Designing a minibinder against a putative membrane-bound nitrate reductase from Actinomycetes

Target sequence, possibly one domain of the protein: MLEDRSMRELLGPVAAVALIAQLNPDLPAPRIEFAPIHHDNGEYSAGVRLLMYKPEDGVYERWAHLIGSSDPDSHTDPTPTPQGNLCRRTYGDYADIPVEAVAYVPRAVAQVPPAANHWALALKEPAA

Starting binder, 69 residues: SLSKEELEKIVEKAIKKYSDHLKDLQEKNPNFREKFKKVLAKNADTGKSLAEILLEVVLQVKEEERKKQ

Computed backbone of the complex, before any changes:
Amino acid sequence: MLEDRSMRELLGPVAAVALIAQLNPDLPAPRIEFAPIHHDNGEYSAGVRLLMYKPEDGVYERWAHLIGSSDPDSHTDPTPTPQGNLCRRTYGDYADIPVEAVAYVPRAVAQVPPAANHWALALKEPAA
Amino acid sequence: SLSKEELEKIVEKAIKKYSDHLKDLQEKNPNFREKFKKVLAKNADTGKSLAEILLEVVLQVKEEERKKQ
């Protein structure tokens, strides 16, 4: 079933993002999507999805803390993506606006040189 | 409409939850809590979210800080 959604329903989510920026100006900015976010009560409502691709150390955890998550890996999928990334995921809210935080982090690169592909050089040897 | 007790509860929850980020604003703006309550009460029947209301308050106090340069 299609639901009627209007730009008016985005006023809260947009305000939440602006508020975060005002109070946390030095936090590295993620990709931001406005999307239906799952509530604890089983409903979805207009909220914010934060997408972080290979974030610097600690950045995902700062976002998880900011939105009130007590476990930044509460919904982490242990199965890697098709690209070999671990998908970290958690939920919270900011000023009563639901927020989903997602980070795609690479697994350690396997040191297996492909026989036919020399530009993907195997790991350079560590110094001494 | 919101009762006086409900306004205080909402404000206290927000200040407690965002204390690290609001602490500096409250120290520089001792009327922050009262401004928050006023904007919240003014908007009790407007359908504005807490996010919209809190953003309005934060922008007001930051603008006042800028004018004092």

The site is largely hydrophobic. Binder helix 3 lies along a target helix running from L11 to L23, touching it through A51, E52, L54, L55, V58, L59 and K62, while binder L50 and A51 reach the neighbouring target segment, D93 to I97. From binder helix 1, K17 forms a salt bridge with target D93, Y18 rests on target Y94 and A95, H21 meets target L66, and L22 and L25 meet target L23.

Nothing here comes from an assay: the structures and all effects on binding are a model's predictions. Each design is built on the best design so far and compared with it.

1. What does K68A do at the end of binder helix 3? Prediction: It is tolerated, with no real change. Neither lysine nor alanine makes lasting contact with the target, which probably explains why the charge is dispensable. The starting binder remains the best design so far.

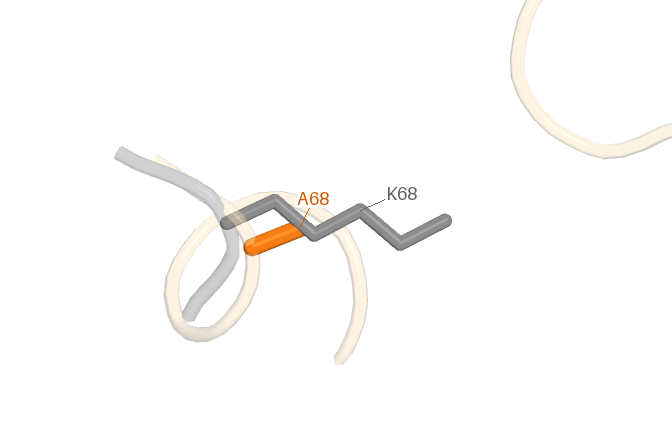
Binder mutation K68A, with no target residue near enough to draw; close-ups show the old side chain in gray, the new one in orange and any target residues in blue. These views use one predicted model apiece and draw its polar contacts as dashes; the text follows the consensus of the predictions, so the two can differ.

2. How does L54M in binder helix 3 fare? Prediction: It is advantageous and is carried forward. Methionine sits against target L19, as leucine does. Elsewhere, binder L50 gains contact with target D96, binder A51 forms a backbone hydrogen bond with target A95, and binder K62 adds a hydrogen bond to target Q22. The flexible, unbranched side chain may let the helix settle more closely.

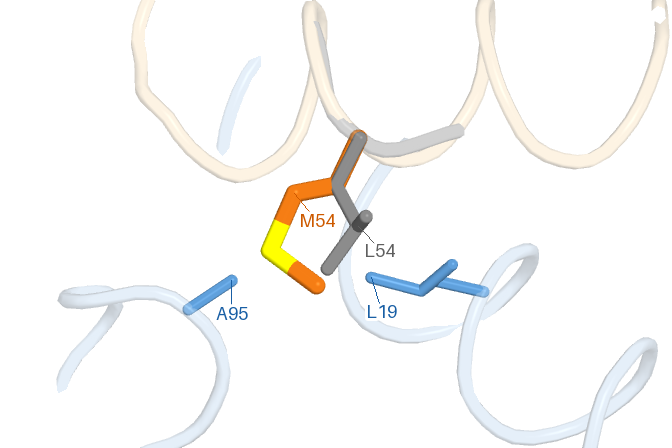
Binder mutation L54M with target L19 and A95.

3. What if K17S, L22M and L55P are combined? Prediction: The set is severely damaging and is dropped. Beforehand, binder K17 pairs with target D93, binder L22 touches target L23, and binder L55 covers target A15, A18 and L19. Afterwards, the binder cannot be placed reliably. Proline disrupting helix 3 is a plausible cause, though its effect is not isolated.

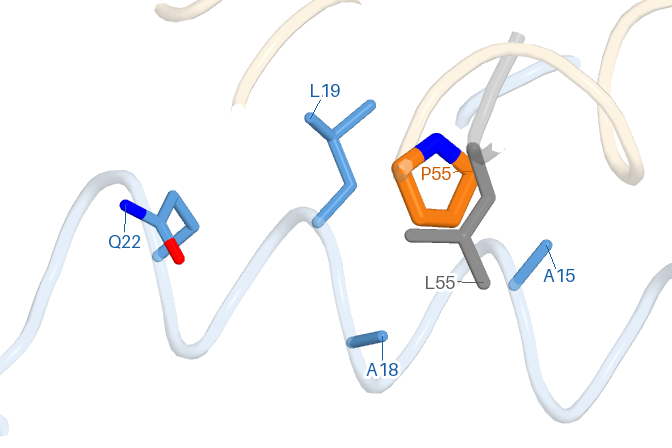
Binder mutation L55P with target A15, A18, L19 and Q22.

4. What follows from S49T, A51E and K62M? Prediction: Together they are highly damaging, and none is kept. Binder loop residue S49 only grazes the target, but A51 nestles among target A15, A16 and I97, and binder K62 hydrogen-bonds to target Q22. The variant has no dependable binding arrangement. Glutamate may be too large and charged for alanine's niche, and methionine cannot reproduce lysine's side-chain hydrogen bonds, so either could contribute.

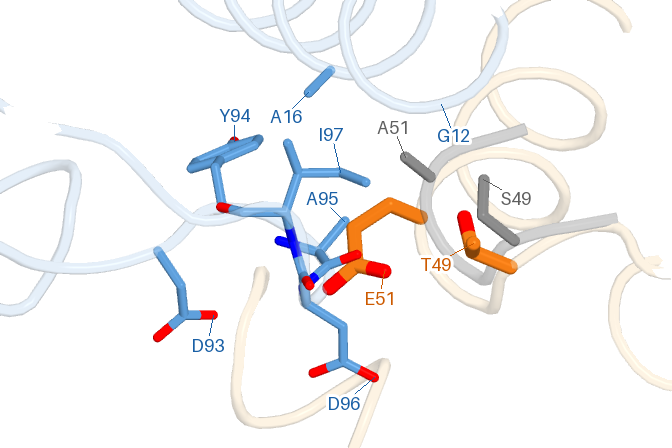
Binder mutations A51E and S49T, overlaid on the earlier design's pose, with target G12, A16 and D93 to I97.

5. Does H21A in binder helix 1 make a difference? Prediction: It is tolerated, without a gain, and is not adopted. In the best design so far, histidine touches target L23, L66 and Y94 and hydrogen-bonds to Y94. Alanine keeps only the L23 contact, suggesting that the others add little overall.

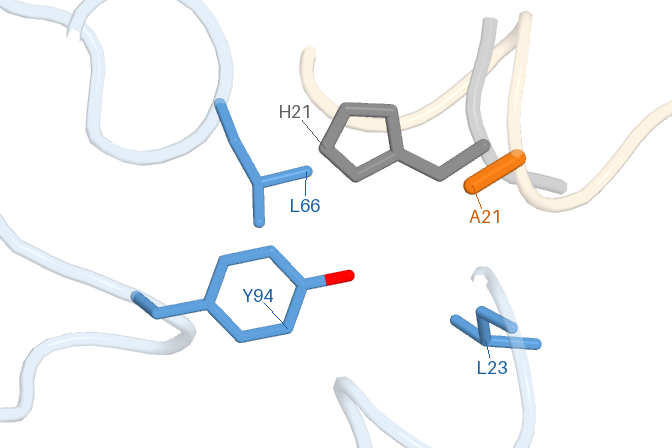
Binder mutation H21A with target L23, L66 and Y94.

6. How does the binder respond to K17I, L50A and K62G? Prediction: The combination is very damaging and is discarded. Its position on the target becomes uncertain. The mutations remove the side chains that bond to target D93 and Q22 and shorten the one lying on target A95 and D96. Weakening several anchors at once may be responsible, but their shares cannot be separated.

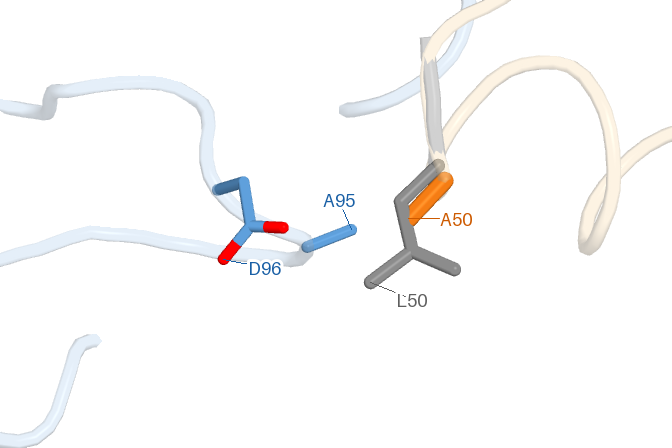
Binder mutation L50A with target A95 and D96.

7. What about L50I alone, at the start of binder helix 3? Prediction: It is strongly damaging, so leucine stays. Isoleucine still touches target A95 and D96, but the backbone hydrogen bond between binder A51 and target A95 disappears. Isoleucine branches closer to the backbone and may hold the main chains apart.

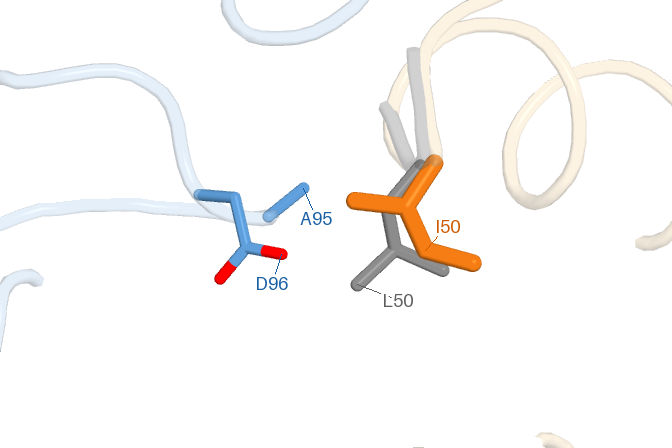
Binder mutation L50I with target A95 and D96.

8. What is the effect of K48A, in the binder loop before helix 3? Prediction: The mutation is advantageous and joins L54M in the best design so far. Neither residue touches the target consistently, so the contacts do not explain the gain.

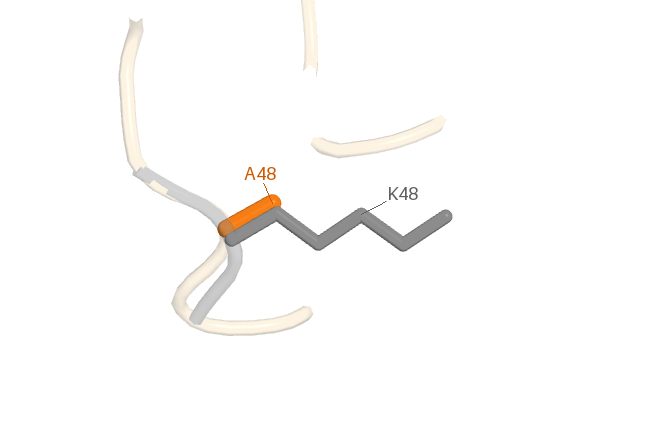
Binder mutation K48A, with no target residue close enough to show.

9. How does K17R in binder helix 1 compare? Prediction: It is tolerated, coming out about level, and is not retained here. Lysine's salt bridge with target D93 gives way to hydrogen bonds from arginine to the backbone of target I67 and D93. The exchange of polar contacts appears roughly even.

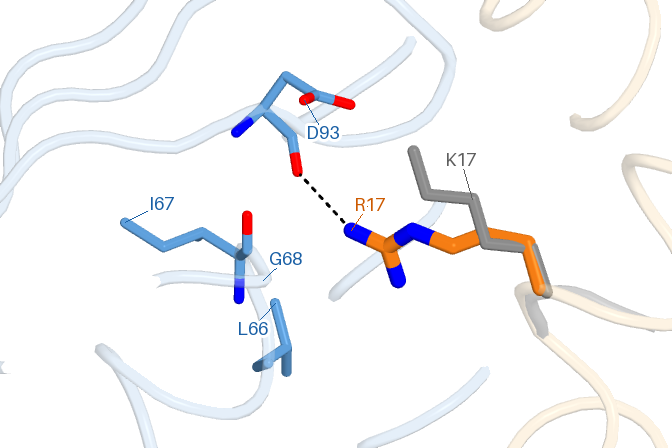
Binder mutation K17R with target L66, I67, G68 and D93.

10. What happens with H21Y? Prediction: It is severely damaging and is set aside. Tyrosine keeps the contact with target L23 but loses those with L66 and Y94, while binder K62 gains packing against target Q22. Alanine gives up the same contacts harmlessly, so the larger ring may instead fit poorly here.

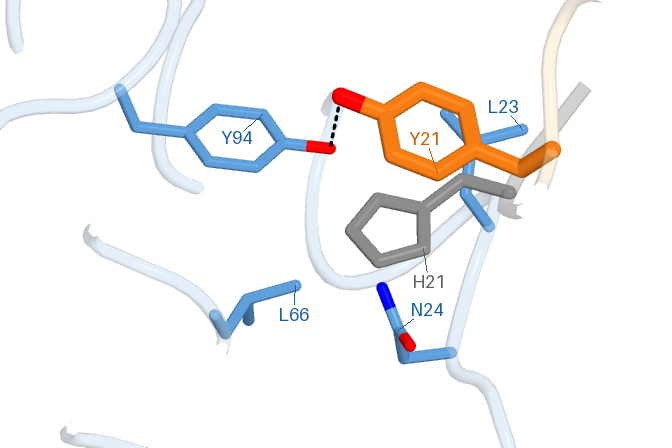
Binder mutation H21Y with target L23, N24, L66 and Y94.

11. What do S49W, E52L and L55W do together? Prediction: They are highly damaging and go no further. Before the change, binder E52 lies against target L11, G12 and A15, with binder L55 further along the same target helix and binder S49 at the rim. No trustworthy complex emerges afterwards. Tryptophans may crowd this close-fitting surface, though no single mutation can be blamed.

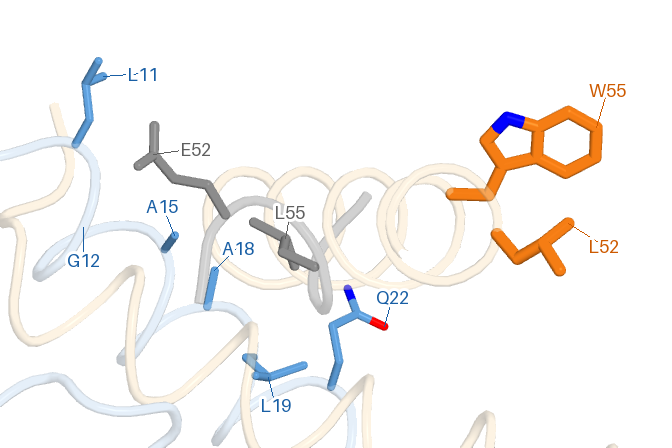
Binder mutations L55W and E52L, overlaid on the earlier design's pose, with target L11, G12, A15, A18, L19 and Q22.

12. Does D20E in binder helix 1 matter? Prediction: It is tolerated, leaving the best design so far unchanged. Aspartate has no stable target partner, and the longer glutamate merely brushes target H65, apparently too lightly to count.

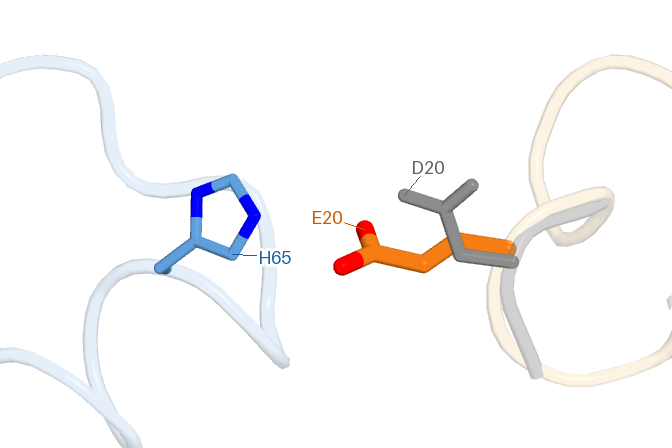
Binder mutation D20E with target H65.

13. What comes of K17R, H21G and K37L? Prediction: The set is advantageous, and all three are carried forward. Binder R17 now keeps the salt bridge with target D93 while also hydrogen-bonding to the backbone of target I67 and D93. Binder G21 gives up histidine's contacts apart from a faint touch on target L23, and position 37 in binder helix 2 has no lasting target contact either way. Since K17R alone is neutral, the gain seems to need at least one of its companions. Removing histidine might give arginine room.

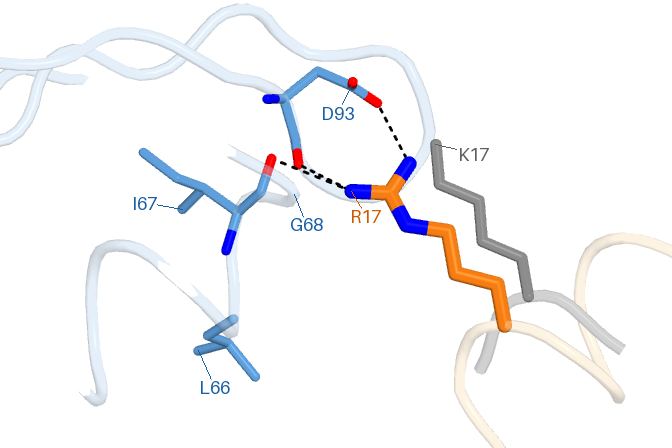
Binder mutation K17R with target L66, I67, G68 and D93.

14. How does M54R in binder helix 3 turn out? Prediction: It is very damaging, and methionine stays. Methionine rests on target L19, whereas the arginine variant has no reliable placement. Burying a charge on this hydrophobic surface is the likely cost.

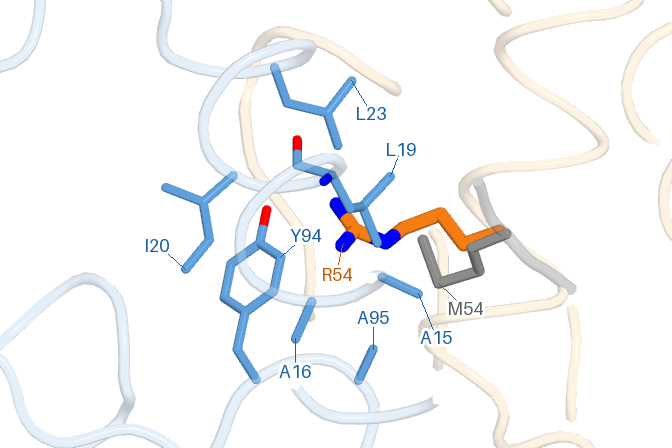
Binder mutation M54R, overlaid on the earlier design's pose, with target A15, A16, L19, I20, L23, Y94 and A95.

15. What if R17M, L25V and E52I are made together? Prediction: The result is strongly damaging and is not kept. Binder M17 loses arginine's bonds to target I67 and D93. Binder V25 still skims target L23, binder I52 retains the contacts with target L11, G12 and A15, and binder L55 gains contact with target L19. The lost polar bonds are the most visible suspect, but R17M is not tried alone.

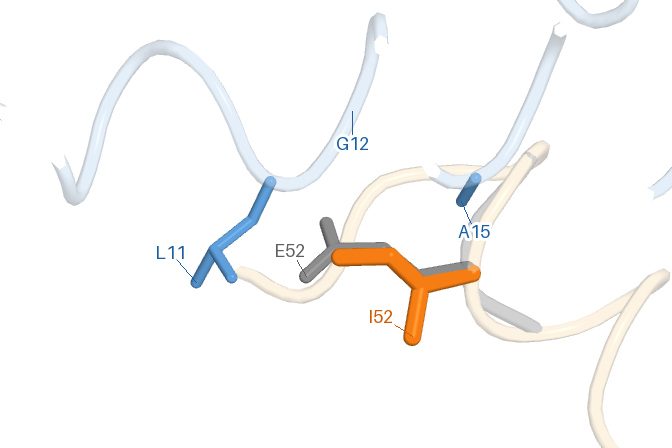
Binder mutation E52I with target L11, G12 and A15.

16. What does D20E do now that the binder carries R17 and G21? Prediction: It is again tolerated, with nothing gained, so aspartate remains. Neither side chain holds a target contact, which fits a position outside the interface.

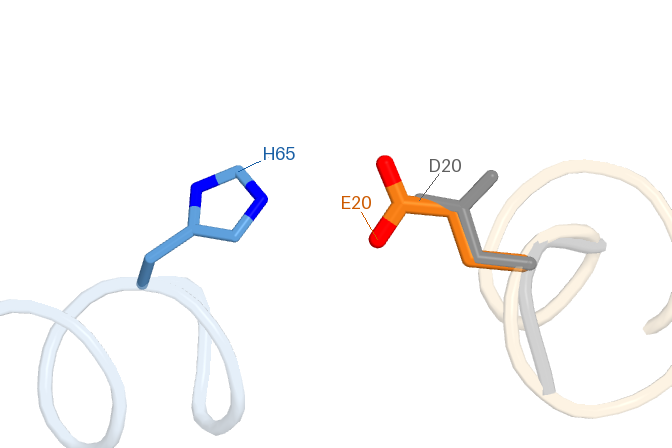
Binder mutation D20E with target H65.

17. What is the outcome of V58M in binder helix 3? Prediction: It is damaging, and valine is retained. Valine touches target L19, Q22 and L23. Methionine loses the L19 contact, and binder K62 loses its hydrogen bonds to target Q22. The longer side chain may displace this end of the helix.

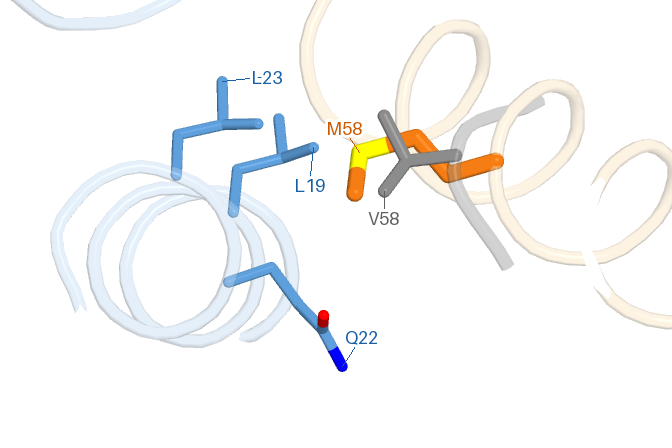
Binder mutation V58M with target L19, Q22 and L23.

18. How does S3T, in the binder's opening loop, fare? Prediction: It is tolerated, with no clear effect, and is not adopted. Neither residue engages the target steadily. Binder L55 picks up contact with target L19, without evident benefit.

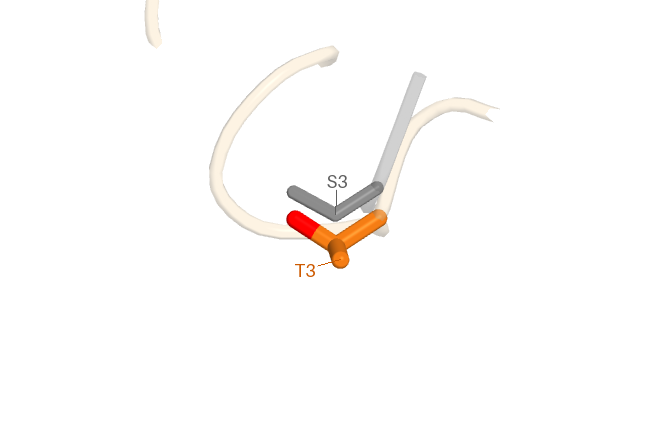
Binder mutation S3T, with no target residue near enough to appear.

The best design overall is design 13, which carries K17R, H21G, K37L, K48A and L54M. It is predicted to be far better than the starting binder, and its interface is modelled with confidence.

Final sequence: SLSKEELEKIVEKAIKRYSDGLKDLQEKNPNFREKFLKVLAKNADTGASLAEIMLEVVLQVKEEERKKQ

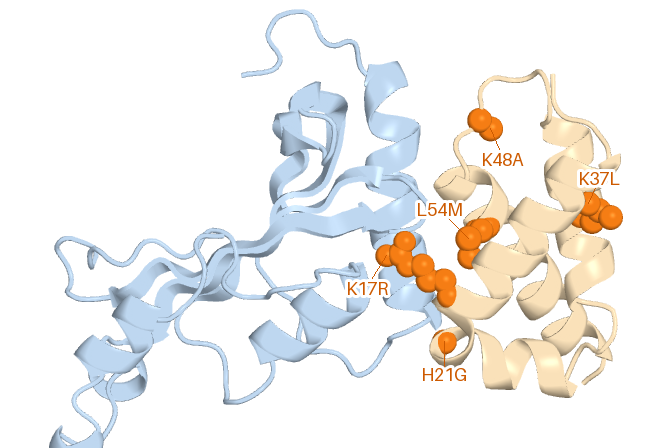
The whole final complex, with the target in pale blue, the binder in pale orange and the side chains that differ from the start as orange spheres.

For this target, the predictions favor a closely fitted, mostly hydrophobic face on binder helix 3. That means leucine at 50 against target A95 and D96, a small alanine at 51 with its backbone bonded to target A95, methionine at 54 on target L19, and a compact valine at 58 among target L19, Q22 and L23. Binder E52, L55 and L59 extend this face, while Y18 and L22 add packing from helix 1, though none of these is varied alone.

The favored design also has long, positively charged side chains at the edges: binder R17 for target D93 and the I67 backbone, and binder K62 for target Q22. The evidence for needing them comes only from combined mutations. Alanine is preferred over lysine at binder position 48, and position 21 can be small.

The predictions argue against isoleucine at binder position 50, arginine at 54, methionine at 58 and tyrosine at 21. Less directly, they also discourage proline or tryptophan at 55, a charge at 51, and removing the polar anchors at 17 and 62.